The target was a transthyretin-like family protein from Mesorhabditis belari.

Target sequence: MFSFLLFFGLFAFTQQFSNQEATVTGNILCKNQPIRENTTVTIWDDDFIGDDELNSTMTDNNGFFYLYGQEFVYFSFQPFISLRHGCGPVSLCQCGKRCEYETRIWIPSTAPGETHHMGKIRLDRLPAVNATVITTASCLA

Starting minibinder: MKEKIRQVAIYPNRGNGKDEYLILDISVKDKDTVDVKAVAYDADKKEPKVSFNLNDLLNFKFDLDLDDDVKQKIKKTIIEAIEKR

Predicted structure:
């Protein structure tokens, strides 16, 4: 009886989901003033096919936000935060009308209980953060 | 025909203090024609360093020290700008 020939399982790996998370804080400024109160900040997982929205919060009257996102992922976790605003940089808006801006900032994942502190985030000029930042300007109708 | 213009600023200043940024001028002339001009700037001097067209940008035929993940973010941003016009 050749019972071992029926037991030909090739398990190269056992792949499993892992819980990934990011916690981030900062103070968002426009021209040295807090961004307006109740500005929405959203945290996403950057997926090549489509971004996964994880959570959102609103800034306080000092432009401060605290944002937590988590996801069970199979491959990678590439978190970023985003916000829509009217701040700038103004030089990016060349349509002869007002612009709406969307700023995206890639952040590291954090271990449980850790927080990534961005400090001051200036939307009207070059960011002084060690991060990839992408700002898109769209002309308002 | 209407031409749509969208501008994108990309600040790929990850790690080690390189203060360069890209300005993309995306012009949509019709459903089949998109024109992209990119200019890289030195942030300290605010002077243009080099300009390239869409082919050069997508093939990264320019002398910028960019990580591969930043290059993918740039490509994704261009694609999104074209699709959401």
């Amino acid at each position: 009886m050749f019972s071992f020939l029926l037991f030909f399982g090739l398990f190269a790996f056992t792949q499993q989901f892992s819980n990934q998370e990011a916690t981030v804080t900062g103070n968002i400024l426009c021209k040295n003033q807090p961004i307006r109160e109740n500005t929405t900040v959203t945290i996403w997982d950057d997926d090549f096919i489509g971004d996964d929205e994880l959570n959102s919060t609103m800034t306080d009257n000092n432009g401060f936000f605290y944002l937590y996102g988590q996801e069970f992922v199979y491959f990678s976790f590439q978190p970023f935060i985003s916000l829509r605003h009217g701040c700038g940089p103004v030089s990016l808006c060349q349509c002869g009308k007002r612009c709406e801006y969307e700023t995206r900032i890639w952040i590291p994942s954090t271990a449980p209980g850790e927080t990534h502190h961005m400090g001051k985030i200036r939307l009207d000029r070059l960011p002084a953060v060690n991060a990839t930042v992408i700002t898109t300007a769209s002309c308002l109708a | 025909m209407k031409e749509k213009i969208r501008q994108v600023a990309i600040y790929p200043n990850r790690g080690n203090g390189k203060d360069e940024y890209l300005i993309l001028d995306i012009s949509v002339k019709d459903k089949d024609t998109v024109d992209v001009k990119a200019v890289a700037y030195d942030a300290d001097k605010k002077e243009p360093k080099v300009s390239f067209n869409l082919n050069d940008l997508l093939n990264f035929k320019f002398d910028l020290d960019l990580d591969d993940d930043v290059k993918q973010k740039i490509k994704k941003t261009i694609i999104e700008a074209i699709e959401k016009r």

All structures and effects on binding described here were predicted by computation, and none was measured.

The first design carried Q7P and scored far below the starting binder. Q7, in the binder's first strand, had packed against the target's L92 and Q94, hydrogen bonded to the backbone of Q94, and paired its own backbone with A137. With proline, no reliable complex was predicted. Proline has no amide hydrogen to donate and fits poorly in a paired strand, which probably explains the loss.

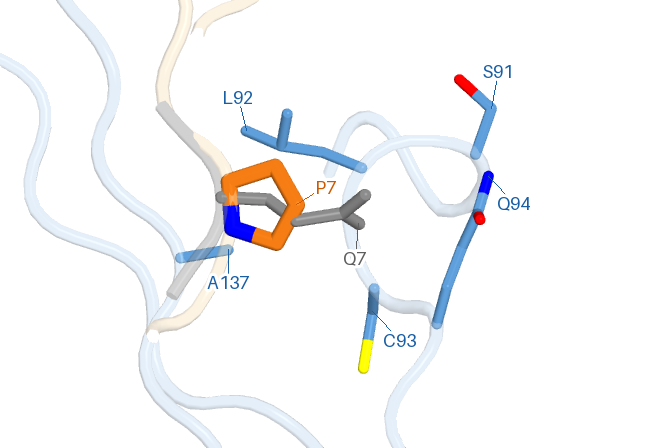
Q7P laid onto the earlier design's pose near target L92, Q94 and A137, with the old side chain in gray, the new one in orange and target residues in blue. In every panel, a dashed line is a polar contact in that particular model; only those that persist from model to model count as bonds in the text.

V8Y, one residue along, also ranked far lower. The valine had rested against the target's T136, whereas the tyrosine variant could not be placed on the target with any confidence. A large aromatic ring may be a poor fit for a spot that held a compact, branched side chain.

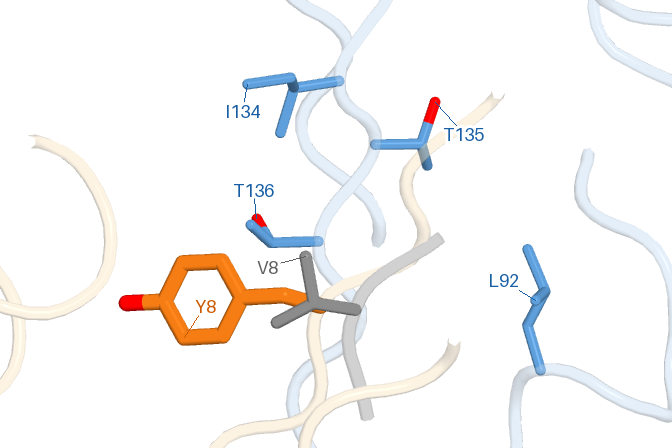
V8Y beside target I134, T135 and T136.

The next design combined A9N+I10L+I23V+K73W, and its predicted affinity was much lower. In the starting binder, A9 paired with the target's T135 backbone and, like I23 on the second strand, touched L92. I10 lay against target I134, and K73, in the second helix, against W106. The mutant had no dependable pose, and with so much of the interface altered at once, no single mutation could be blamed.

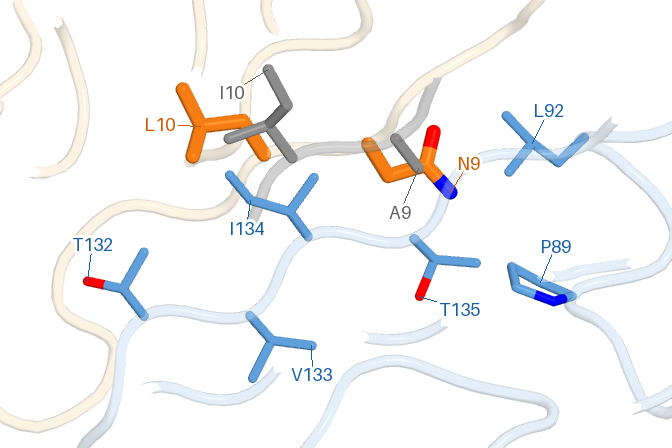
A9N and I10L laid onto the earlier pose near target L92, I134 and T135.

V8S was predicted to be very harmful. The binder again lost its well-defined placement, this time with a small polar residue where valine had met the target's T136. Since both tyrosine and serine fared badly on their own, the position seemed to need valine's particular mix of moderate size, nonpolar surface and β-branching, which favors an extended strand.

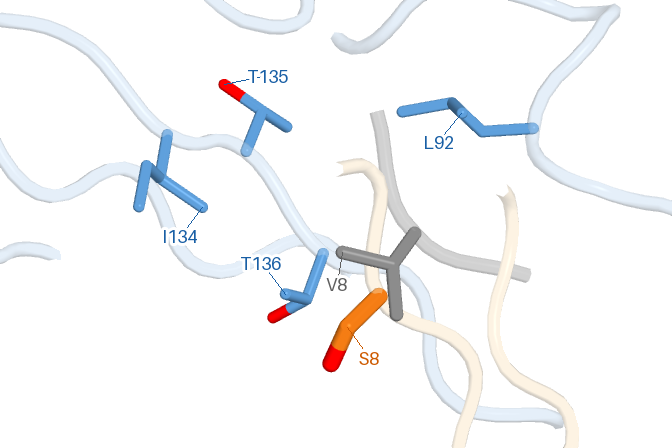
V8S with target I134, T135 and T136 nearby.

With Q7P+N13K+I23N, the design scored far below the start and yielded no credible complex. N13 was a loop residue that only grazed the target's N130 and A131, while I23 had packed on L92. The proline had been enough to do this alone, so the result said little about its companions.

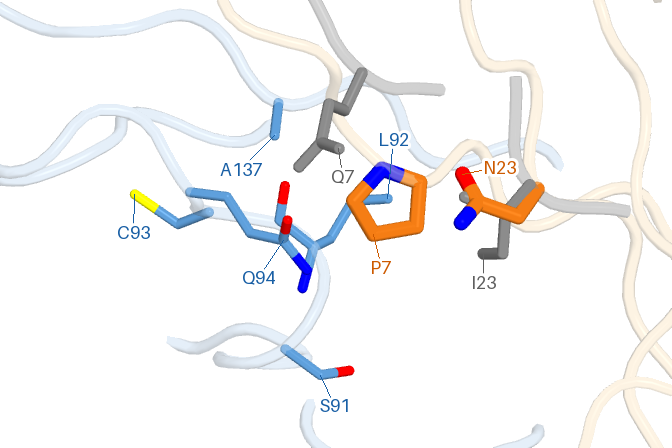
Q7P and I23N laid onto the earlier pose near target L92, Q94 and A137.

I23N+Q72R+T77V ranked about level with the starting binder, which remained the current lead. On the helix, Q72 had only brushed the target's F48, but R72 formed a salt bridge with D46. V77 packed on target I134, which the threonine had scarcely reached. Against that, N23 gave up most of the contact with L92, and binder K76 lost its hydrogen bond to the target's D47 backbone. Gains and losses may have cancelled.

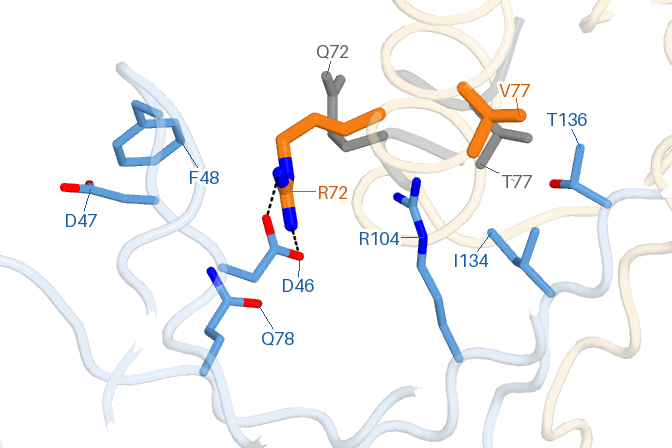
Q72R and T77V among target D46, F48, I134 and T136.

N13K+L22I+K73L+I82V scored above the start and became the current lead. L73 kept the lysine's contact with the target's W106 and added I134, a sensible place for a nonpolar side chain. In the loop, K13 settled against target N130 and A131 and made a backbone hydrogen bond to T132. Positions 22 and 82 had no lasting target contact before or after, and binder Y11 lost its packing on V133. The new helix and loop contacts were the likeliest sources of the gain, though they were not separated.

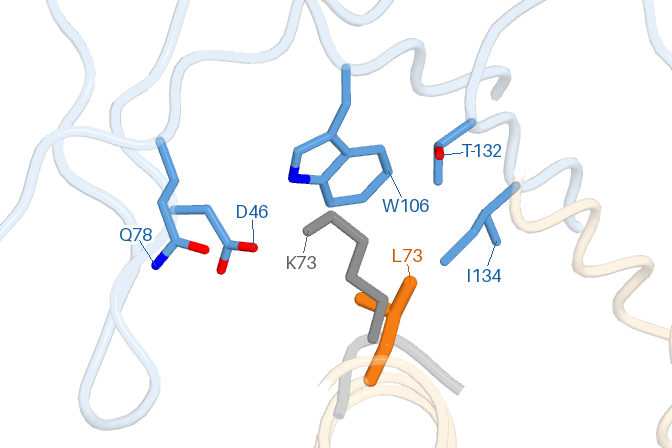
K73L next to target W106 and I134.

On this background, A9S+Y11F+E80I was expected to reduce affinity sharply. Binder A9 and Y11 had paired with the target's T135 and V133 while their side chains met L92 and P127. E80, on the helix, had formed a salt bridge with target R104, although it also sat near the like-charged D51. No trustworthy pose emerged. Losing that salt bridge, losing the tyrosine hydroxyl, or putting a polar group beside L92 could each have contributed.

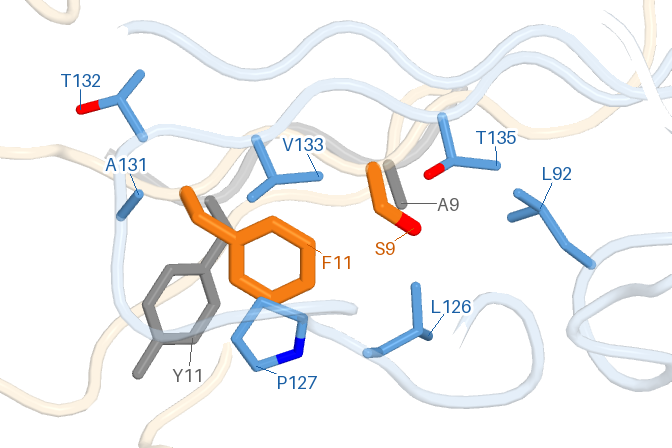
Y11F and A9S laid onto the earlier pose near target L92, P127, V133 and T135.

R6N+Q7M+L73Y ranked far below the current lead, with the binder's position left uncertain. The mutations replaced the residues that had packed on the target's T136 (R6), on L92 and Q94 (Q7), and on W106 and I134 (L73). Asparagine is a weak strand former and tyrosine is bulkier than leucine, but either explanation was only conjecture.

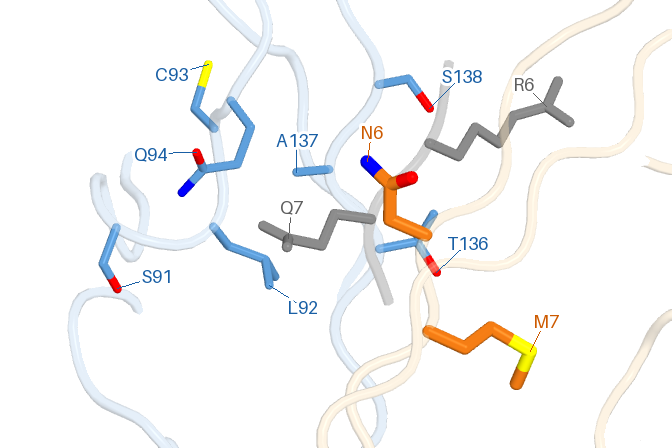
Q7M and R6N laid onto the earlier pose near target L92, Q94, T136 and A137.

For I5R+V8P+Q72S+L73I, predicted affinity was much lower, and again no convincing complex formed. Binder I5 had only skimmed target residues A137 to C139, and Q72 had no stable contact, whereas V8 packed on T136 and L73 on W106 and I134. The proline was the chief suspect, since it entered the middle of the pairing strand at a position already known to be sensitive.

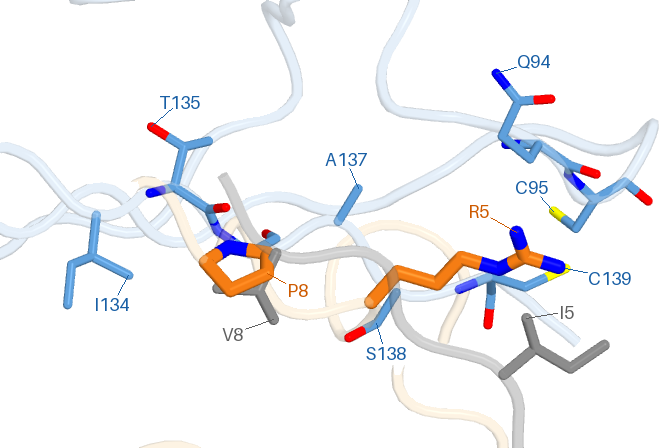
I5R and V8P laid onto the earlier pose along target I134 to C139.

R6T+A9L+P12E+K84E scored below the current lead. L9 preserved the backbone pairing with the target's T135 and touched L126 as well as L92. Near the binder's N terminus, K4 gained packing on L140 and I5 paired with C139. T6 made only glancing contact where arginine had packed on T136, and E12, like the proline, hardly met T132. E84 had no persistent contact, whereas the lysine had sat near the target's like-charged R84 and R104. Much of this looked favorable, so the contacts did not explain the drop.

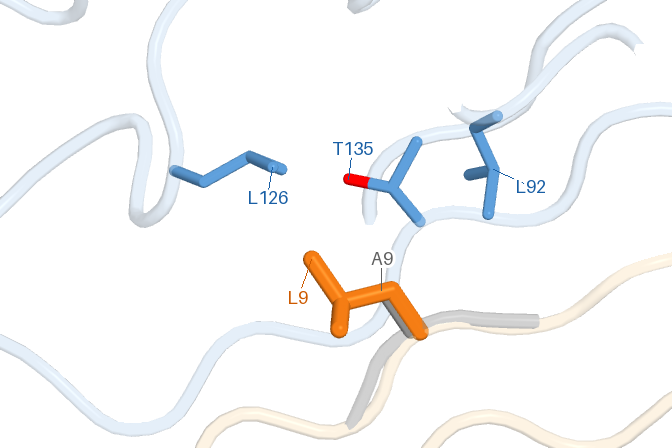
A9L near target L92, L126 and T135.

R6T+T77V+I79D ranked higher and took over as the current lead. V77 again packed on the target's I134, with a methyl group in place of the threonine hydroxyl beside that nonpolar residue. T6 only grazed T136 to S138, and position 79 stayed clear of the target. Binder K84 no longer sat near target R104, although K76 now did. Better helix packing and threonine's preference for strands were plausible reasons, but both mutations had appeared earlier in designs that brought no gain.

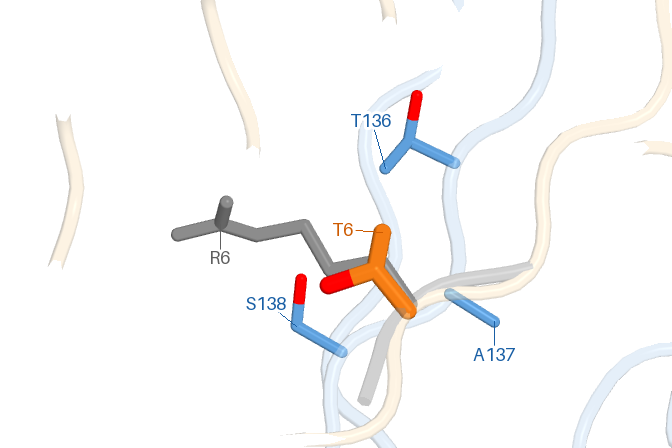
R6T alongside target T136, A137 and S138.

The combination V8Q+A9L+K13F was predicted to be strongly harmful, and the binder could no longer be docked with confidence. V8 had packed on the target's T136 and A9 on L92, while K13 had hydrogen bonded to N130 and the adjoining T132. Leucine at position 9 had allowed a pose before, which pointed toward the polar residue at position 8 or the loss of the loop lysine.

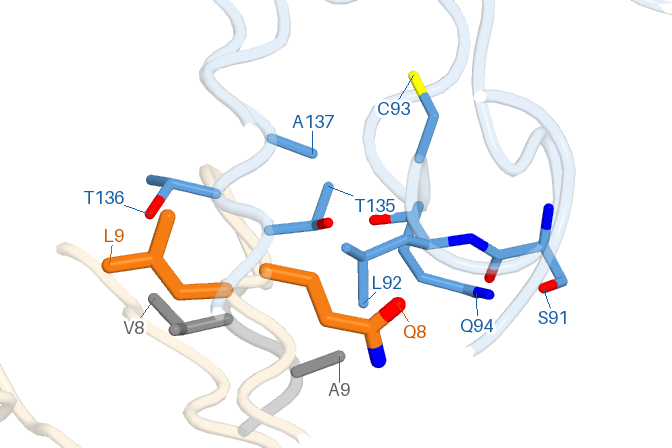
V8Q and A9L laid onto the earlier pose near target L92, T135 and T136.

L24I alone was expected to enhance affinity, and this design became the current lead. Neither leucine nor isoleucine at this second-strand position made steady contact with the target, so the effect was apparently indirect. Binder E3 gained a backbone hydrogen bond with the target's A141, K4 packed on L140, and Y11 regained contact with L126. K13 lost its hydrogen bond to N130, and binder K84 was no longer close to target R84. The β-branched residue may have steadied the binder's sheet and helped the first strand pair over a longer stretch.

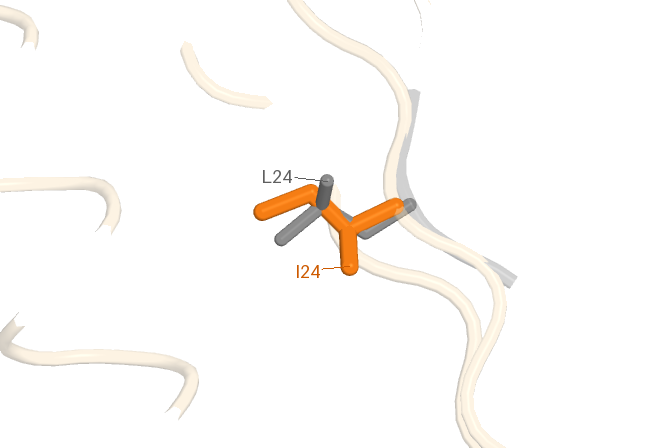
L24I, with no target residue close enough to be drawn.

Y21E, on the same strand, ranked far lower. Y21 had touched the target's L126 in the starting design, but by now it had no steady contact, and neither did the glutamate. Binder Y11 and K13 picked up packing on V133 and N130, yet the N-terminal end came away: E3 and I5 lost their backbone bonds with A141 and C139, and K4 left L140. The tyrosine probably supported the binder's own sheet in a way that a charged side chain could not.

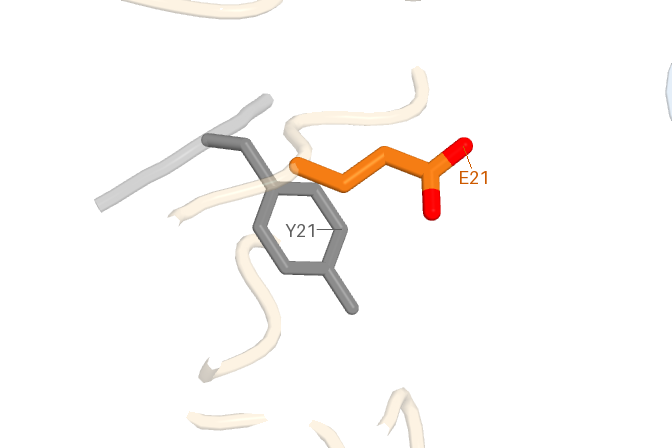
Y21E, which has no target residue near enough to show.

Q7P, introduced into the current lead, scored far below it. Q7 had still been packing on the target's L92 and Q94 and pairing with A137, and the proline variant once more had no reliable pose. The longer strand pairing evidently could not make up for a break in its middle.

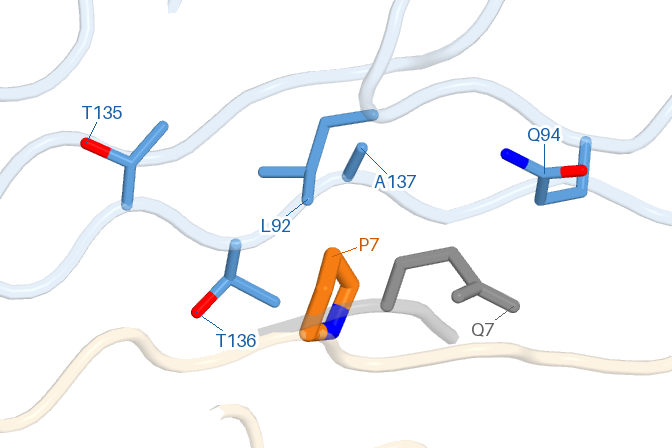
Q7P laid onto the earlier pose near target L92, Q94 and A137.

E3L+I5V+V8I+I10V had a lower predicted affinity than the current lead. I8 and V10 kept the packing on the target's T136 and I134, making isoleucine the only replacement at position 8 that retained a pose. The N-terminal end, however, slipped by one residue: K4 rather than I5 paired with C139, T6 bonded to A137, and L3 took over the contact with L140 in place of pairing with A141. V5 lost the isoleucine's packing on C95 and A141, and binder L73 lost I134. The shifted register may have been the poorer fit.

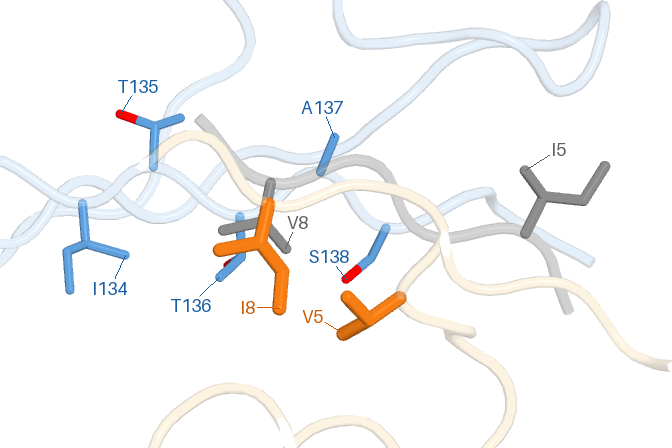
I5V and V8I along target I134 to S138, with the old binder laid onto the new pose.

K4A+Q7M+A9E was expected to reduce affinity greatly. M7 reproduced the glutamine's contacts with the target's L92, Q94 and A137. A4, though, no longer reached L140, and binder E3 lost its bond with A141. E9 still paired with T135 and touched L92, but lost the contact that alanine had by then made with L126. A carboxylate beside these leucines and a loosened strand end were both likely costs.

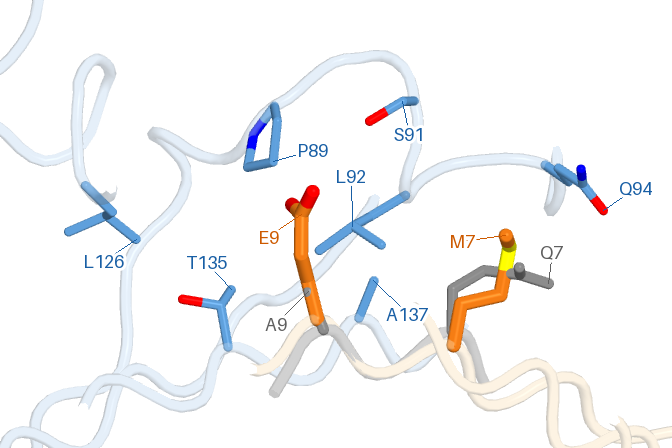
Q7M and A9E near target L92, Q94, L126, T135 and A137.

E3L+I5M+T6W+R14Q ranked much lower than the current lead. W6 packed on the target's T136 where the threonine had come to rest on S138, and Q14 lost the arginine's faint contact with N130. L3 no longer paired with A141, M5 gave up both the C139 pairing and the packing on C95 and A141, and binder K4 lost L140. The end of the strand had largely let go, perhaps because β-branched residues at positions 5 and 6 had helped keep it extended.

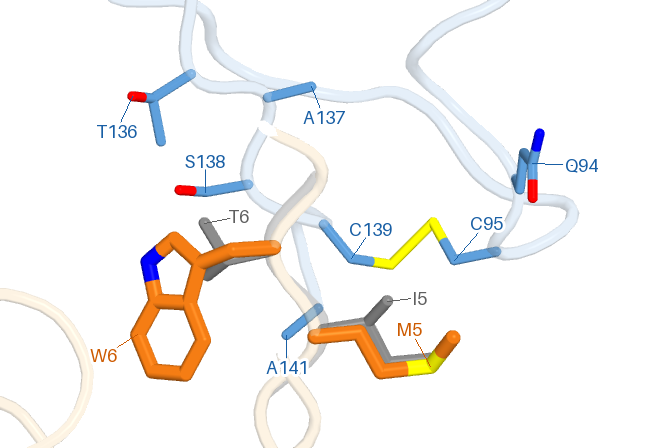
I5M and T6W near target C95, T136, S138, C139 and A141.

The best design overall was therefore the one that added L24I, carrying R6T+N13K+L22I+L24I+K73L+T77V+I79D+I82V in all. It ranked far higher than the start, and its interface was predicted with confidence.

Final minibinder: MKEKITQVAIYPKRGNGKDEYIIIDISVKDKDTVDVKAVAYDADKKEPKVSFNLNDLLNFKFDLDLDDDVKQLIKKVIDEAVEKR

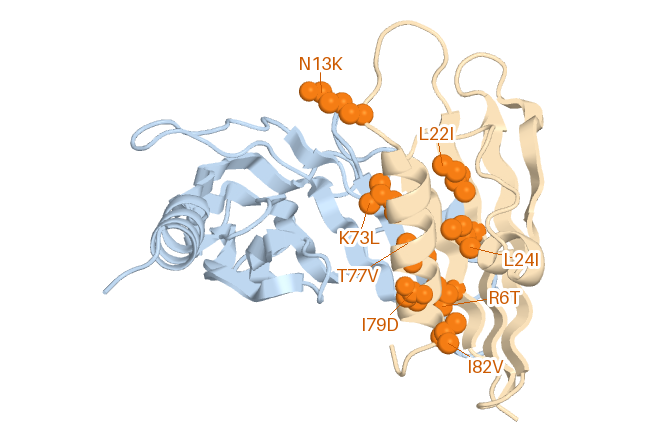
The final complex, with the target in pale blue, the binder in pale orange and the side chains that differ from the start as orange spheres.

Above all, the predictions favored an unbroken binder strand running along the target's C-terminal strand, with binder residues 3, 5, 7, 9 and 11 making backbone bonds to A141, C139, A137, T135 and V133. The preferred side chains were a long one at position 4 for target L140, isoleucine at 5 for C95 and A141, threonine at 6 for S138, and glutamine at 7 for L92 and Q94. They continued with valine at 8 for T136, a small nonpolar residue at 9 for L92 and L126, isoleucine at 10 for I134, and tyrosine at 11 for L126 and P127, followed by K13 against the target's loop. Many of these preferences rested on combined mutations, and the clearest evidence was at positions 7 and 8.

On the helix, the predictions favored aliphatic residues at 73 and 77 to cover the target's W106 and I134. The best design also kept binder K76 paired with D46 and D51 and binder E80 with R104, although each lay near a like charge too. Away from direct contact, Y21 and I24 appeared to support the pairing strand. The changes to avoid were proline in that strand, a bulky aromatic or polar residue at position 8, glutamate at 21, and probably a charge at 9 or anything that frays or shifts the strand's N-terminal end.